Designing a nanobody against a nucleotidyltransferase domain from Agreia

The target was a polymerase beta nucleotidyltransferase domain-containing protein from Agreia, and the sequence used may represent one domain of it. Its binding site combined an acidic region (aspartates on strands and a loop, glutamates on a helix) with a largely nonpolar loop and helix that also carried an arginine. All structures and binding outcomes described here were computational predictions, and none was measured in an assay.

Target sequence: MLEAHADDVIALGQKYHILQVKVFGSAVHGTDTPMSDVDLLVSFSDEASLLDEAGFEREASELLGYPVDVVSDRAAPNPILDRIMAEAVPL

Starting nanobody: QVQLQESGGGLVQPGGSLRLSCAASGTLKRKSLMGWYRQAPGKERELVASIFGETDTSYAESVEGRFTISRDNVKNTLYLQMNSLKPEDTAMYYCRDDRYRSWGQGTQVTVSS

This is the structural model for those sequences.
């Protein structure tokens, strides 16, 4: 699923000031199901706003047909973000 | 656009309890990285507790077993239940979503006899 749409997701990210898109969570660990969310770690450019994250999340979910959850790699430091960044892989 | 507002602080004696709230003005994301932070005068701001989704939590060692982070997606609210409060828990407490880059006013927690 993600592999088939990776270029489309990356192109969509560019519309929303996203420099890089990575995947984490169940899809990386091979535990995803038809009901699983798609968890994406994104790198926003300095031009991005809060509306860009919401817009990307909505349109990526429409594109993929699954709920999409977005985490920014520029979130405030915490151990959960560190774990996500360590496991995430590029589309 | 979602804005977050902290409340529930106050003056409490050692051993007491407080429940902090972080209300959102709109619908919170289904899964977001959120946390509670605190800053005492003259000290660096520190992460107290964080949550991703509903069940993926992490706590600072100094509060583990005493504080509980939770969220209520129906009420669009993040909570911090603080039990067995100690004088060293005295600080301004802030909630934060992974989207925010600035700090709000916070809510003051003061633990003294």
């Amino acid at each position: 699923m993600l592999e088939a749409h990776a270029d489309d997701v990356i192109a969509l990210g560019q519309k929303y000031h996203i420099l890089q898109v990575k995947v984490f969570g169940s899809a990386v660990h091979g535990t995803d199901t038809p009901m699983s969310d798609v968890d994406l770690l994104v790198s926003f450019s300095d031009e991005a706003s809060l509306l860009d994250e919401a817009g990307f999340e909505r349109e990526a979910s429409e594109l993929l047909g699954y709920p999409v959850d977005v985490v920014s790699d520029r979130a405030a430091p915490n151990p959960i973000l560190d774990r996500i960044m360590a496991e995430a892989v590029p589309l | 656009q979602v804005q977050l507002q902290e409340s529930g602080g106050g003056l409490v004696q050692p051993g007491g309890s407080l429940r902090l709230s972080c209300a959102a003005s709109g619908t919170l994301k289904r899964k977001s990285l959120m946390g509670w932070y605190r800053q005492a005068p003259g000290k660096e701001r520190e992460l107290v507790a964080s949550i991703f989704g509903e069940t993926d939590t992490s706590y600072a060692e100094s509060v583990e077993g005493r504080f509980t982070i939770s969220r209520d997606n129906v009420k669009n609210t993040l909570y911090l239940q603080m039990n067995s409060l100690k004088p060293e828990d005295t600080a301004m407490y802030y909630c934060r979503d992974d989207r925010y880059r600035s700090w709000g006013q916070g809510t003051q927690v003061t633990v003294s006899s």

Residues are numbered sequentially along each chain, not by an antibody scheme. In the starting model, Lys29, Arg30 and Lys31 of the nanobody's first binding loop, CDR1, faced the acidic region. Leu33 of CDR1 and Phe52 of CDR2 rested against target Ile80, while CDR3 lay along target Leu50, Glu53, Ala75 and Ala76. Each candidate was built from and compared with the reference, the best design up to that point. All mutations were in the nanobody.

1. The first candidate combined Lys31 to Tyr, Ser50 to Trp and Phe52 to Val, and was strongly disfavored by the calculation. No reliable complex was predicted. In the reference, Lys31 formed a salt bridge with target Asp39, and Phe52 lay against target Phe24, Val71 and Ile80. Removing that charge, shrinking the ring to a valine and adding bulk at position 50 could each have contributed.

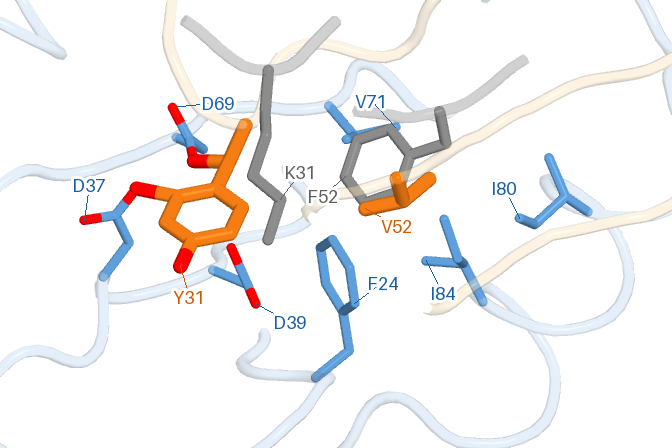
Lys31 to Tyr and Phe52 to Val near target Phe24, Asp39, Asp69 and Ile80, with old side chains in gray, new ones in orange and target residues in blue. Each close-up shows one of several predicted models, with close polar atoms joined by dashes; the discussion ignores those that don't recur across predictions.

2. Ser50 to Ala with Arg99 to Leu left the calculation essentially indifferent, and the reference was kept. Ala50 in CDR2 packed against target Ile80, which the serine had only grazed. Leu99 in CDR3 retained the contact with target Glu53 and added Leu50. Framework residues gained contacts with target Pro77 and Pro79, while nanobody Asp98 left target Ala75. The extra nonpolar contact brought no net advantage.

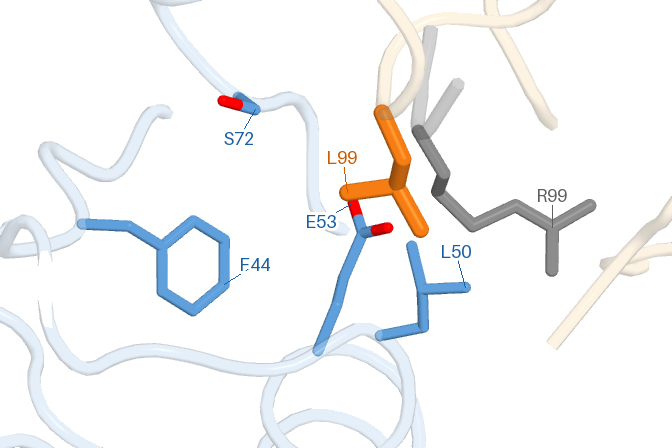
Arg99 to Leu beside target Leu50 and Glu53.

3. The calculation strongly disfavored Arg30 to Tyr together with Ser50 to Lys, and could not place the nanobody with confidence. Tyrosine could not reproduce the salt bridge from Arg30 to target Asp37. Lysine put a long, charged side chain where a small serine had sat near target Asn78 and Ile80, plausibly a poor fit for an uncharged surface.

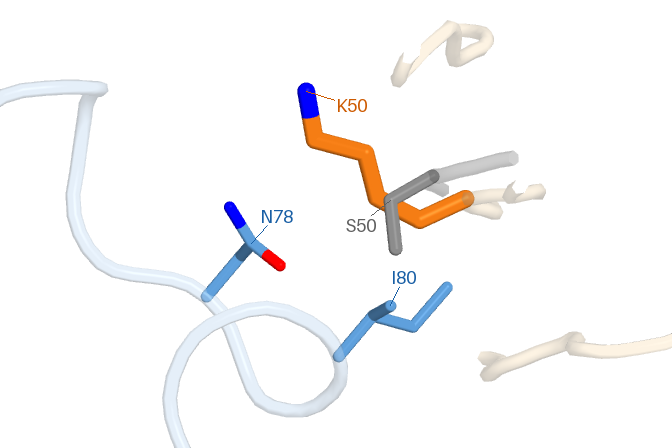
Ser50 to Lys beside target Asn78 and Ile80.

4. Leu33 to Ile and Arg99 to Lys were favored by the calculation, and this candidate became the reference. Ile33 stayed against target Ile80 and Leu81 but no longer touched Asn78. Where Arg99 had merely packed on target Glu53, Lys99 also formed salt bridges with Glu53 and Glu57 and a hydrogen bond to the Val70 backbone, a bond that nanobody Lys29 gave up. The compact ammonium group may have suited this acidic spot better than arginine's broad guanidinium. Nanobody Thr57 also gained a backbone hydrogen bond to target Arg83.

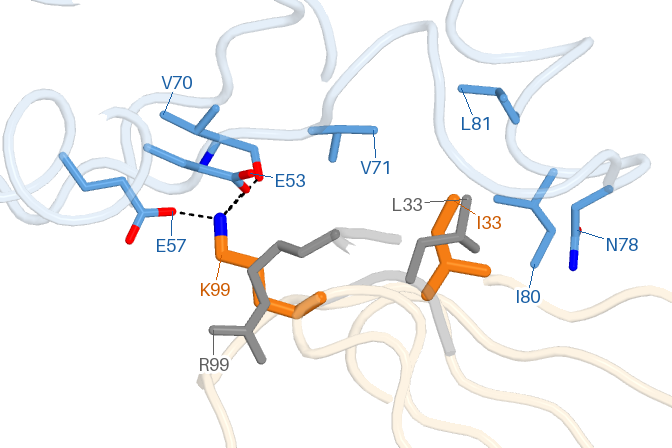
Leu33 to Ile and Arg99 to Lys with target Glu53, Glu57, Val70, Ile80 and Leu81.

5. Two CDR2 mutations, Phe52 to Tyr and Asp56 to Glu, were favored as a pair and carried forward in a new reference. Tyr52 kept the ring's contacts with target Phe24, Val71 and Ile80, lost that with Ile84, and added a hydrogen bond to Asp39. Its hydroxyl seemed well suited to a boundary between nonpolar and acidic surfaces. The longer Glu56 preserved the salt bridge to target Arg83 and reached Ile80. In CDR1, Lys29 and Arg30 lost their salt bridges to target Glu57 and Asp37, respectively, but Arg30 settled against Glu57 and the Lys31 backbone bonded to target Asp69.

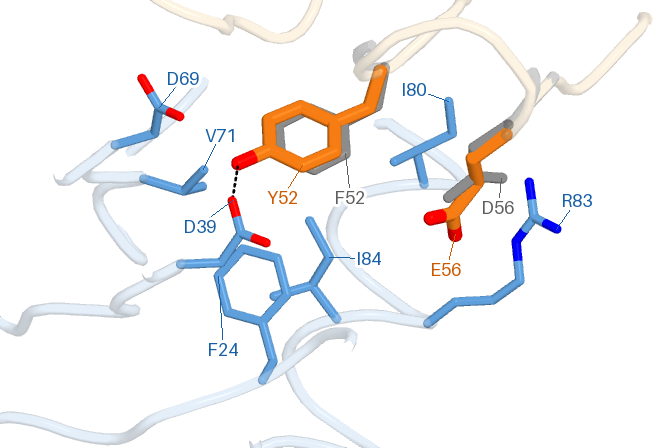
Phe52 to Tyr and Asp56 to Glu among target Phe24, Asp39, Val71, Ile80 and Arg83.

6. A candidate bearing Lys31 to Arg, Thr57 to Tyr and Lys99 to His was disfavored. Arg31 extended the lysine's charge pairing from target Asp39 to Asp37 and Asp69, and Tyr57 kept the backbone bond to target Arg83. However, histidine, shorter than lysine and mostly neutral, contacted only target Glu53 from position 99. Nanobody Lys29 took over the lost bonds to target Glu53, Glu57 and Val70, so the contacts alone did not clearly explain the result.

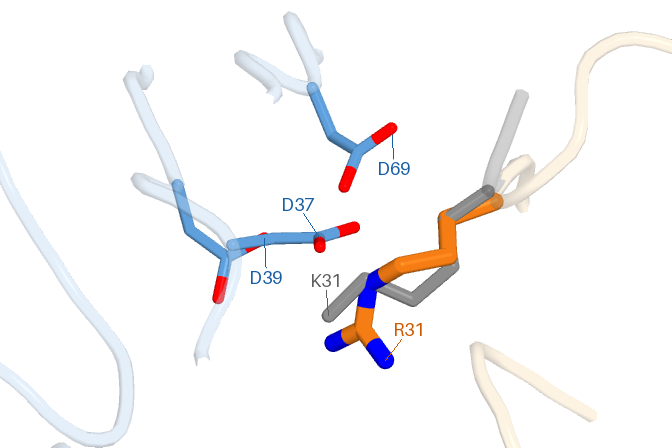
Lys31 to Arg beside target Asp37, Asp39 and Asp69.

7. The calculation favored the combination of Leu28 to Ile, Ser58 to Ala and Asp98 to Trp, which became the reference. Position 28 made no lasting target contact before or after. Ala58 packed against target Pro79, which the serine had only brushed, and framework Leu47 joined it there. Asp98 had touched target Ala75 and bonded to the Ala76 backbone, whereas Trp98 bonded to the backbones of Ala76 and Pro77 and lay against Ala76 and Asn78. A broad ring with a hydrogen-bond donor plausibly suited this uncharged loop, although its share of the gain was not isolated.

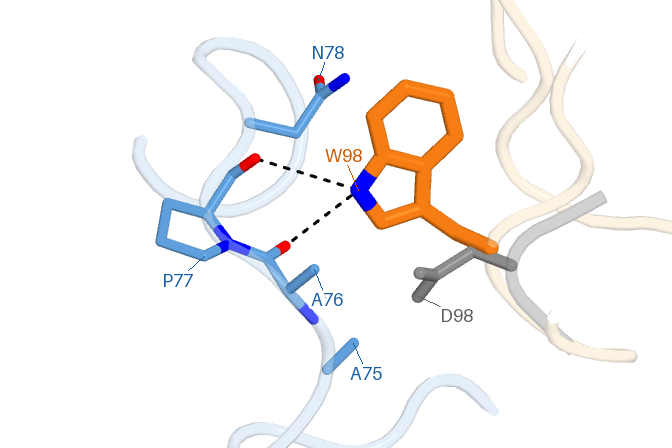
Asp98 to Trp along target Ala75, Ala76, Pro77 and Asn78.

8. Arg30 to Ser, Glu56 to Leu and Trp98 to Asp were together disfavored by the calculation. Ser30 hydrogen-bonded to target Glu57 but lacked the salt bridge that Arg30 now made with Asp69, an acid that nanobody Lys31 paired with instead. Leu56 exchanged charge pairing with target Arg83 for packing on Ile80, Arg83 and Ile84. Asp98 scarcely reached target Ala76. The new contacts apparently did not make up for those surrendered.

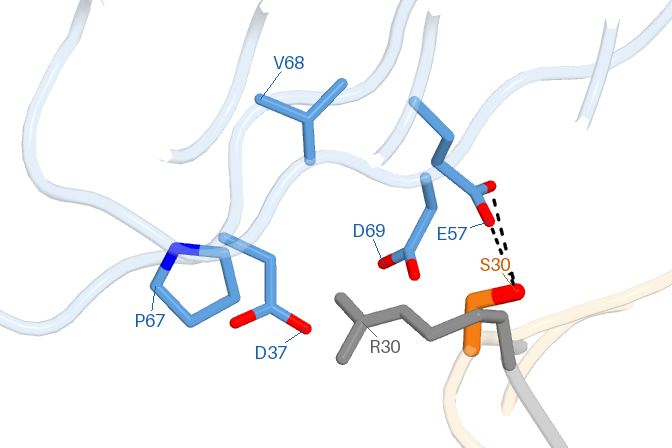
Arg30 to Ser near target Asp37, Glu57 and Asp69.

9. Pairing Ser50 to Gly with Tyr52 to Asn was heavily disfavored, and no dependable binding arrangement emerged. In the reference, Ser50 now hydrogen-bonded to target Asn78, which glycine had no side chain to do. Asparagine could in principle bond to target Asp39, but it was probably too small and polar to cover Phe24, Val71 and Ile80 as the tyrosine had.

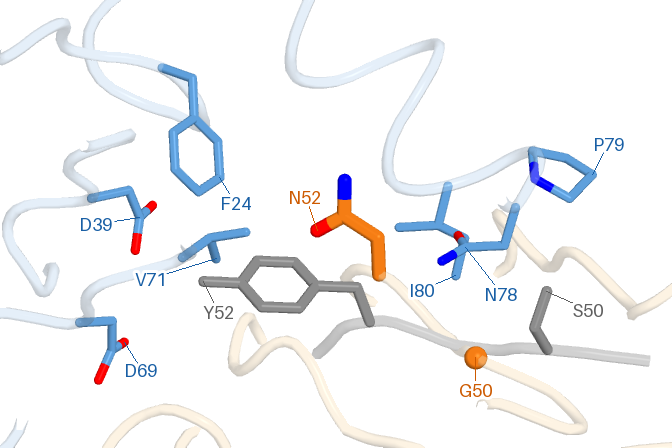
Tyr52 to Asn and Ser50 to Gly near target Phe24, Asp39, Val71, Asn78 and Ile80.

10. With Lys31 to Tyr and Thr57 to Ile, the candidate was strongly disfavored. Ile57 retained the backbone bond to target Arg83. Tyr31 still packed on target Asp69 but lost both the backbone bond to it and the salt bridge to Asp39, and nanobody Arg30, Tyr52 and Lys99 also shed contacts. Removing a positive charge from among the aspartates was the likelier cause, consistent with candidate 1.

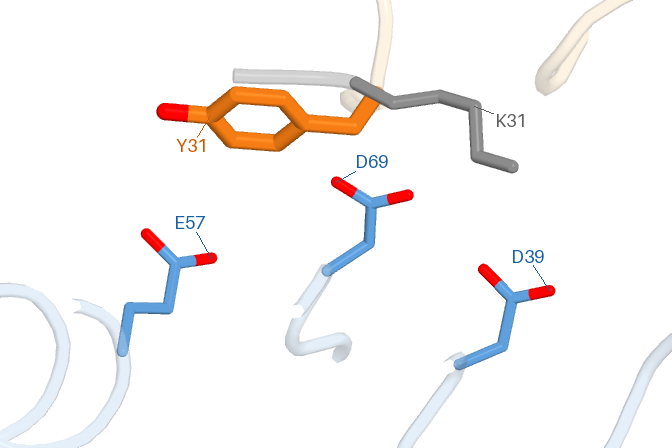
Lys31 to Tyr near target Asp39, Glu57 and Asp69.

11. Arg30 to Lys, Lys31 to Arg and Ala58 to Asp made a candidate that the calculation disfavored by a wide margin. Lys30 held neither of the arginine's contacts with target Glu57 and Asp69. Arg31 formed salt bridges with target Asp39 and Asp69 but lost the backbone bond to Asp69, while Asp58 stayed on target Pro79 and paired with Arg83. Despite the new salt bridges, the result suggested that arginine and lysine were not interchangeable in CDR1, or that charge was unwelcome beside the proline.

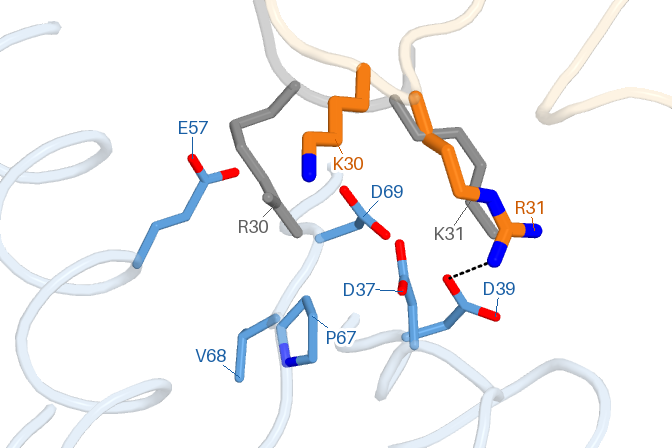
Lys31 to Arg and Arg30 to Lys near target Asp37, Asp39, Glu57 and Asp69.

12. The calculation strongly disfavored Ser50 to Gly, Tyr52 to Phe and Arg101 to Leu, returning no credible pose. The mutations removed the hydroxyls that had bonded to target Asn78 and Asp39, and replaced a CDR3 arginine resting on target Leu50. Phe52 had supported a complex in early designs, so it was unlikely to be the sole cause. Glycine, shared with candidate 9, may have loosened CDR2.

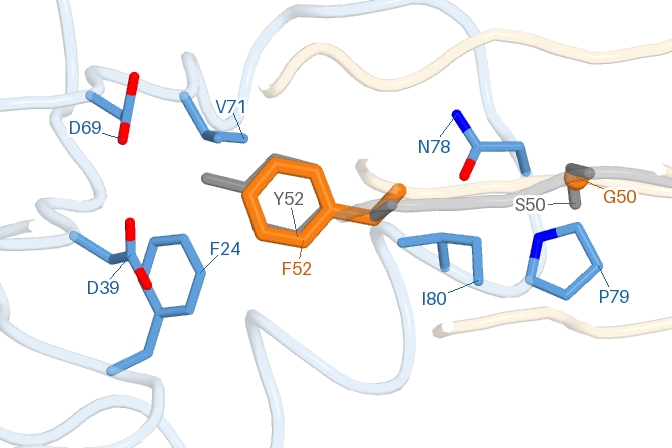
Tyr52 to Phe and Ser50 to Gly near target Phe24, Asp39, Asn78 and Ile80.

13. Thr57 to Asp with Arg101 to Tyr was disfavored. Asp57 kept the backbone bond to target Arg83, and Tyr101 packed on target Leu50 as the arginine had, so the contacts offered no explanation. Both mutations made the nanobody's net charge more negative, a possible drawback against an acidic target.

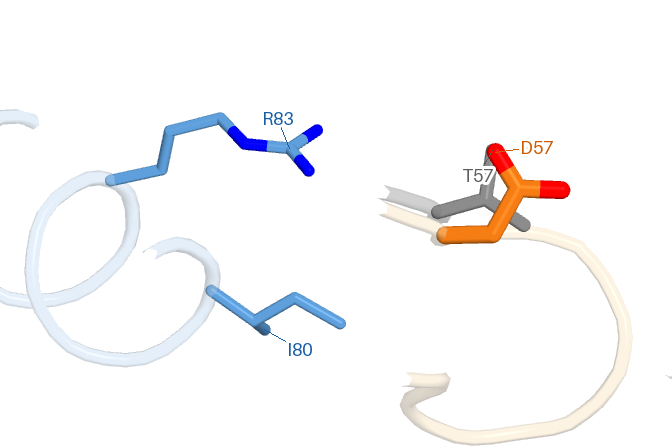
Thr57 to Asp beside target Ile80 and Arg83.

14. Combining Arg30 to His with Tyr52 to Phe was strongly disfavored by the calculation. His30 made no persistent contact, leaving target Glu57 and Asp69 without the arginine. Phe52 still covered target Phe24, Val71 and Ile80 but lost all contact with Asp39. Both mutations withdrew partners from the acidic region, and new packing of nanobody Ser50 on target Ile80 evidently did not compensate.

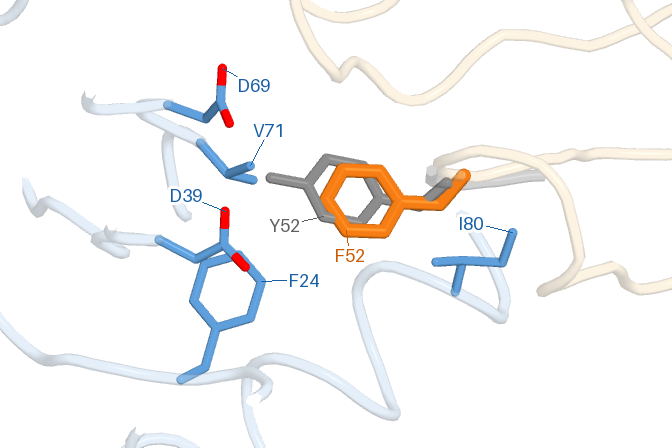
Tyr52 to Phe among target Phe24, Asp39, Val71 and Ile80.

15. The calculation disfavored Ser50 to Asp and Ala58 to Trp. Asp50 traded the hydrogen bond to target Asn78 for contact with Ile80, placing a charge against a nonpolar side chain, which was probably costly. Trp58, for all its size, packed only on target Pro79, as alanine had. Nanobody Arg30 and Lys31 lost contacts with the acidic region, while Lys29 and Trp98 gained contacts with target Glu57 and Ala75, respectively.

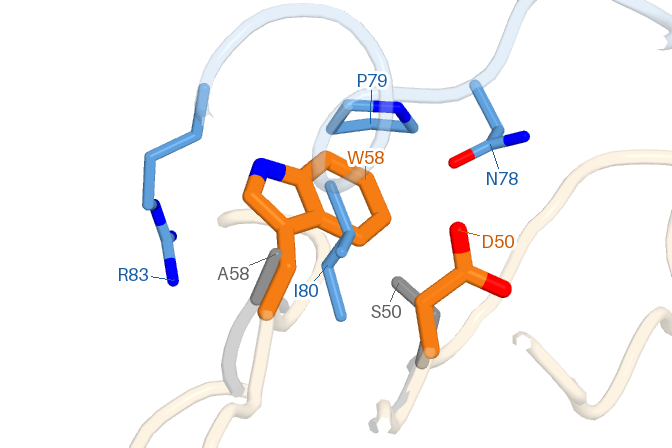
Ser50 to Asp and Ala58 to Trp near target Asn78, Pro79, Ile80 and Arg83.

16. Ile33 to Leu, Ala58 to Ser and Trp98 to Glu were sharply disfavored in combination. Leu33 touched target Asn78 and Ile80 but left Leu81, and both Ser58 and framework Leu47 came away from target Pro79. Glu98 made only glancing contact with target Ala76 and Asn78, without the tryptophan's backbone bonds. Together these changes suggested a looser hold on the target's proline-containing loop and the adjoining helix.

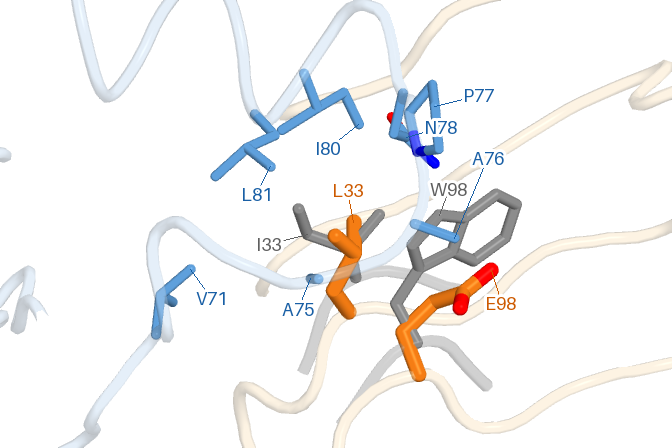
Ile33 to Leu and Trp98 to Glu near target Ala76, Pro77, Asn78, Ile80 and Leu81.

17. A candidate with Tyr52 to Leu and Thr57 to Ser was strongly disfavored and yielded no trustworthy complex. Thr57 had bonded to target Arg83 through its backbone, which serine could also supply. Leucine offered neither a flat ring for target Phe24, Val71 and Ile80 nor a hydroxyl for Asp39. Alongside the valine and asparagine results, this pointed to a need for an aromatic side chain at position 52.

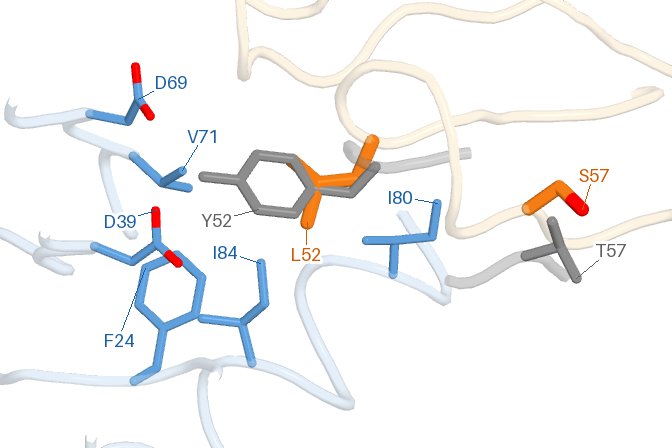
Tyr52 to Leu among target Phe24, Asp39, Val71 and Ile80.

18. Trp98 to Asp and Lys99 to Arg, both returns to starting residues, were disfavored by the calculation. Asp98 only skimmed target Ala75 and Ala76. Arg99 kept a salt bridge to target Glu57 but lost the lysine's bonds to Glu53 and the Val70 backbone. Although nanobody Arg30 gained a salt bridge to target Glu57, the result supported the value of Trp98 and Lys99 as a pair.

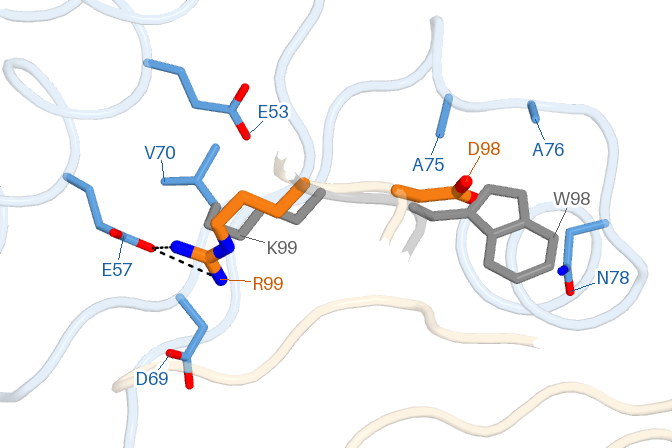
Lys99 to Arg and Trp98 to Asp near target Glu53, Glu57, Val70 and Ala76.

The best design overall was candidate 7, which carried Ile28, Ile33, Tyr52, Glu56, Ala58, Trp98 and Lys99 in place of the starting residues. The calculation strongly favored it over the starting nanobody, although its interface was predicted with only moderate confidence.

Final nanobody: QVQLQESGGGLVQPGGSLRLSCAASGTIKRKSIMGWYRQAPGKERELVASIYGETETAYAESVEGRFTISRDNVKNTLYLQMNSLKPEDTAMYYCRDWKYRSWGQGTQVTVSS

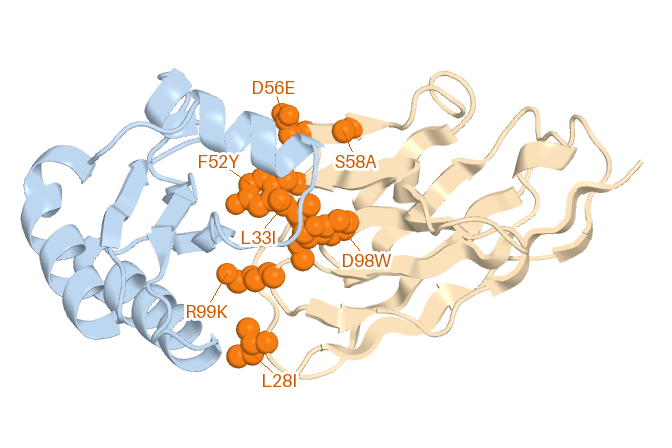
The whole final complex, with the target in pale blue, the nanobody in pale orange and the side chains that differ from the start as orange spheres.

Because mutations were always made in groups, the preferences at individual positions remained inferences. Against the target's acidic region, the predictions favored particular positive side chains on the nanobody: Arg30 for target Glu57 and Asp69, Lys31 for Asp39, and Lys99 for Glu53, Glu57 and the Val70 backbone. At position 52 they favored an aromatic ring over target Phe24, Val71 and Ile80, preferably tyrosine with its hydroxyl on Asp39.

Along the target's nonpolar loop and helix, the predictions favored nanobody Trp98 against Ala76 to Asn78, Ile33 against Ile80 and Leu81, and a small Ala58 against Pro79. They also favored a small, neutral side chain at position 50, serine or possibly alanine, and Glu56 opposite target Arg83. The changes to avoid, by these predictions, were loss of the ring at position 52, neutral residues at 30 or 31, acids at 98, and glycine, bulk or charge at 50. Even exchanges of lysine and arginine called for caution, since keeping a charge did not ensure the same modelled contacts.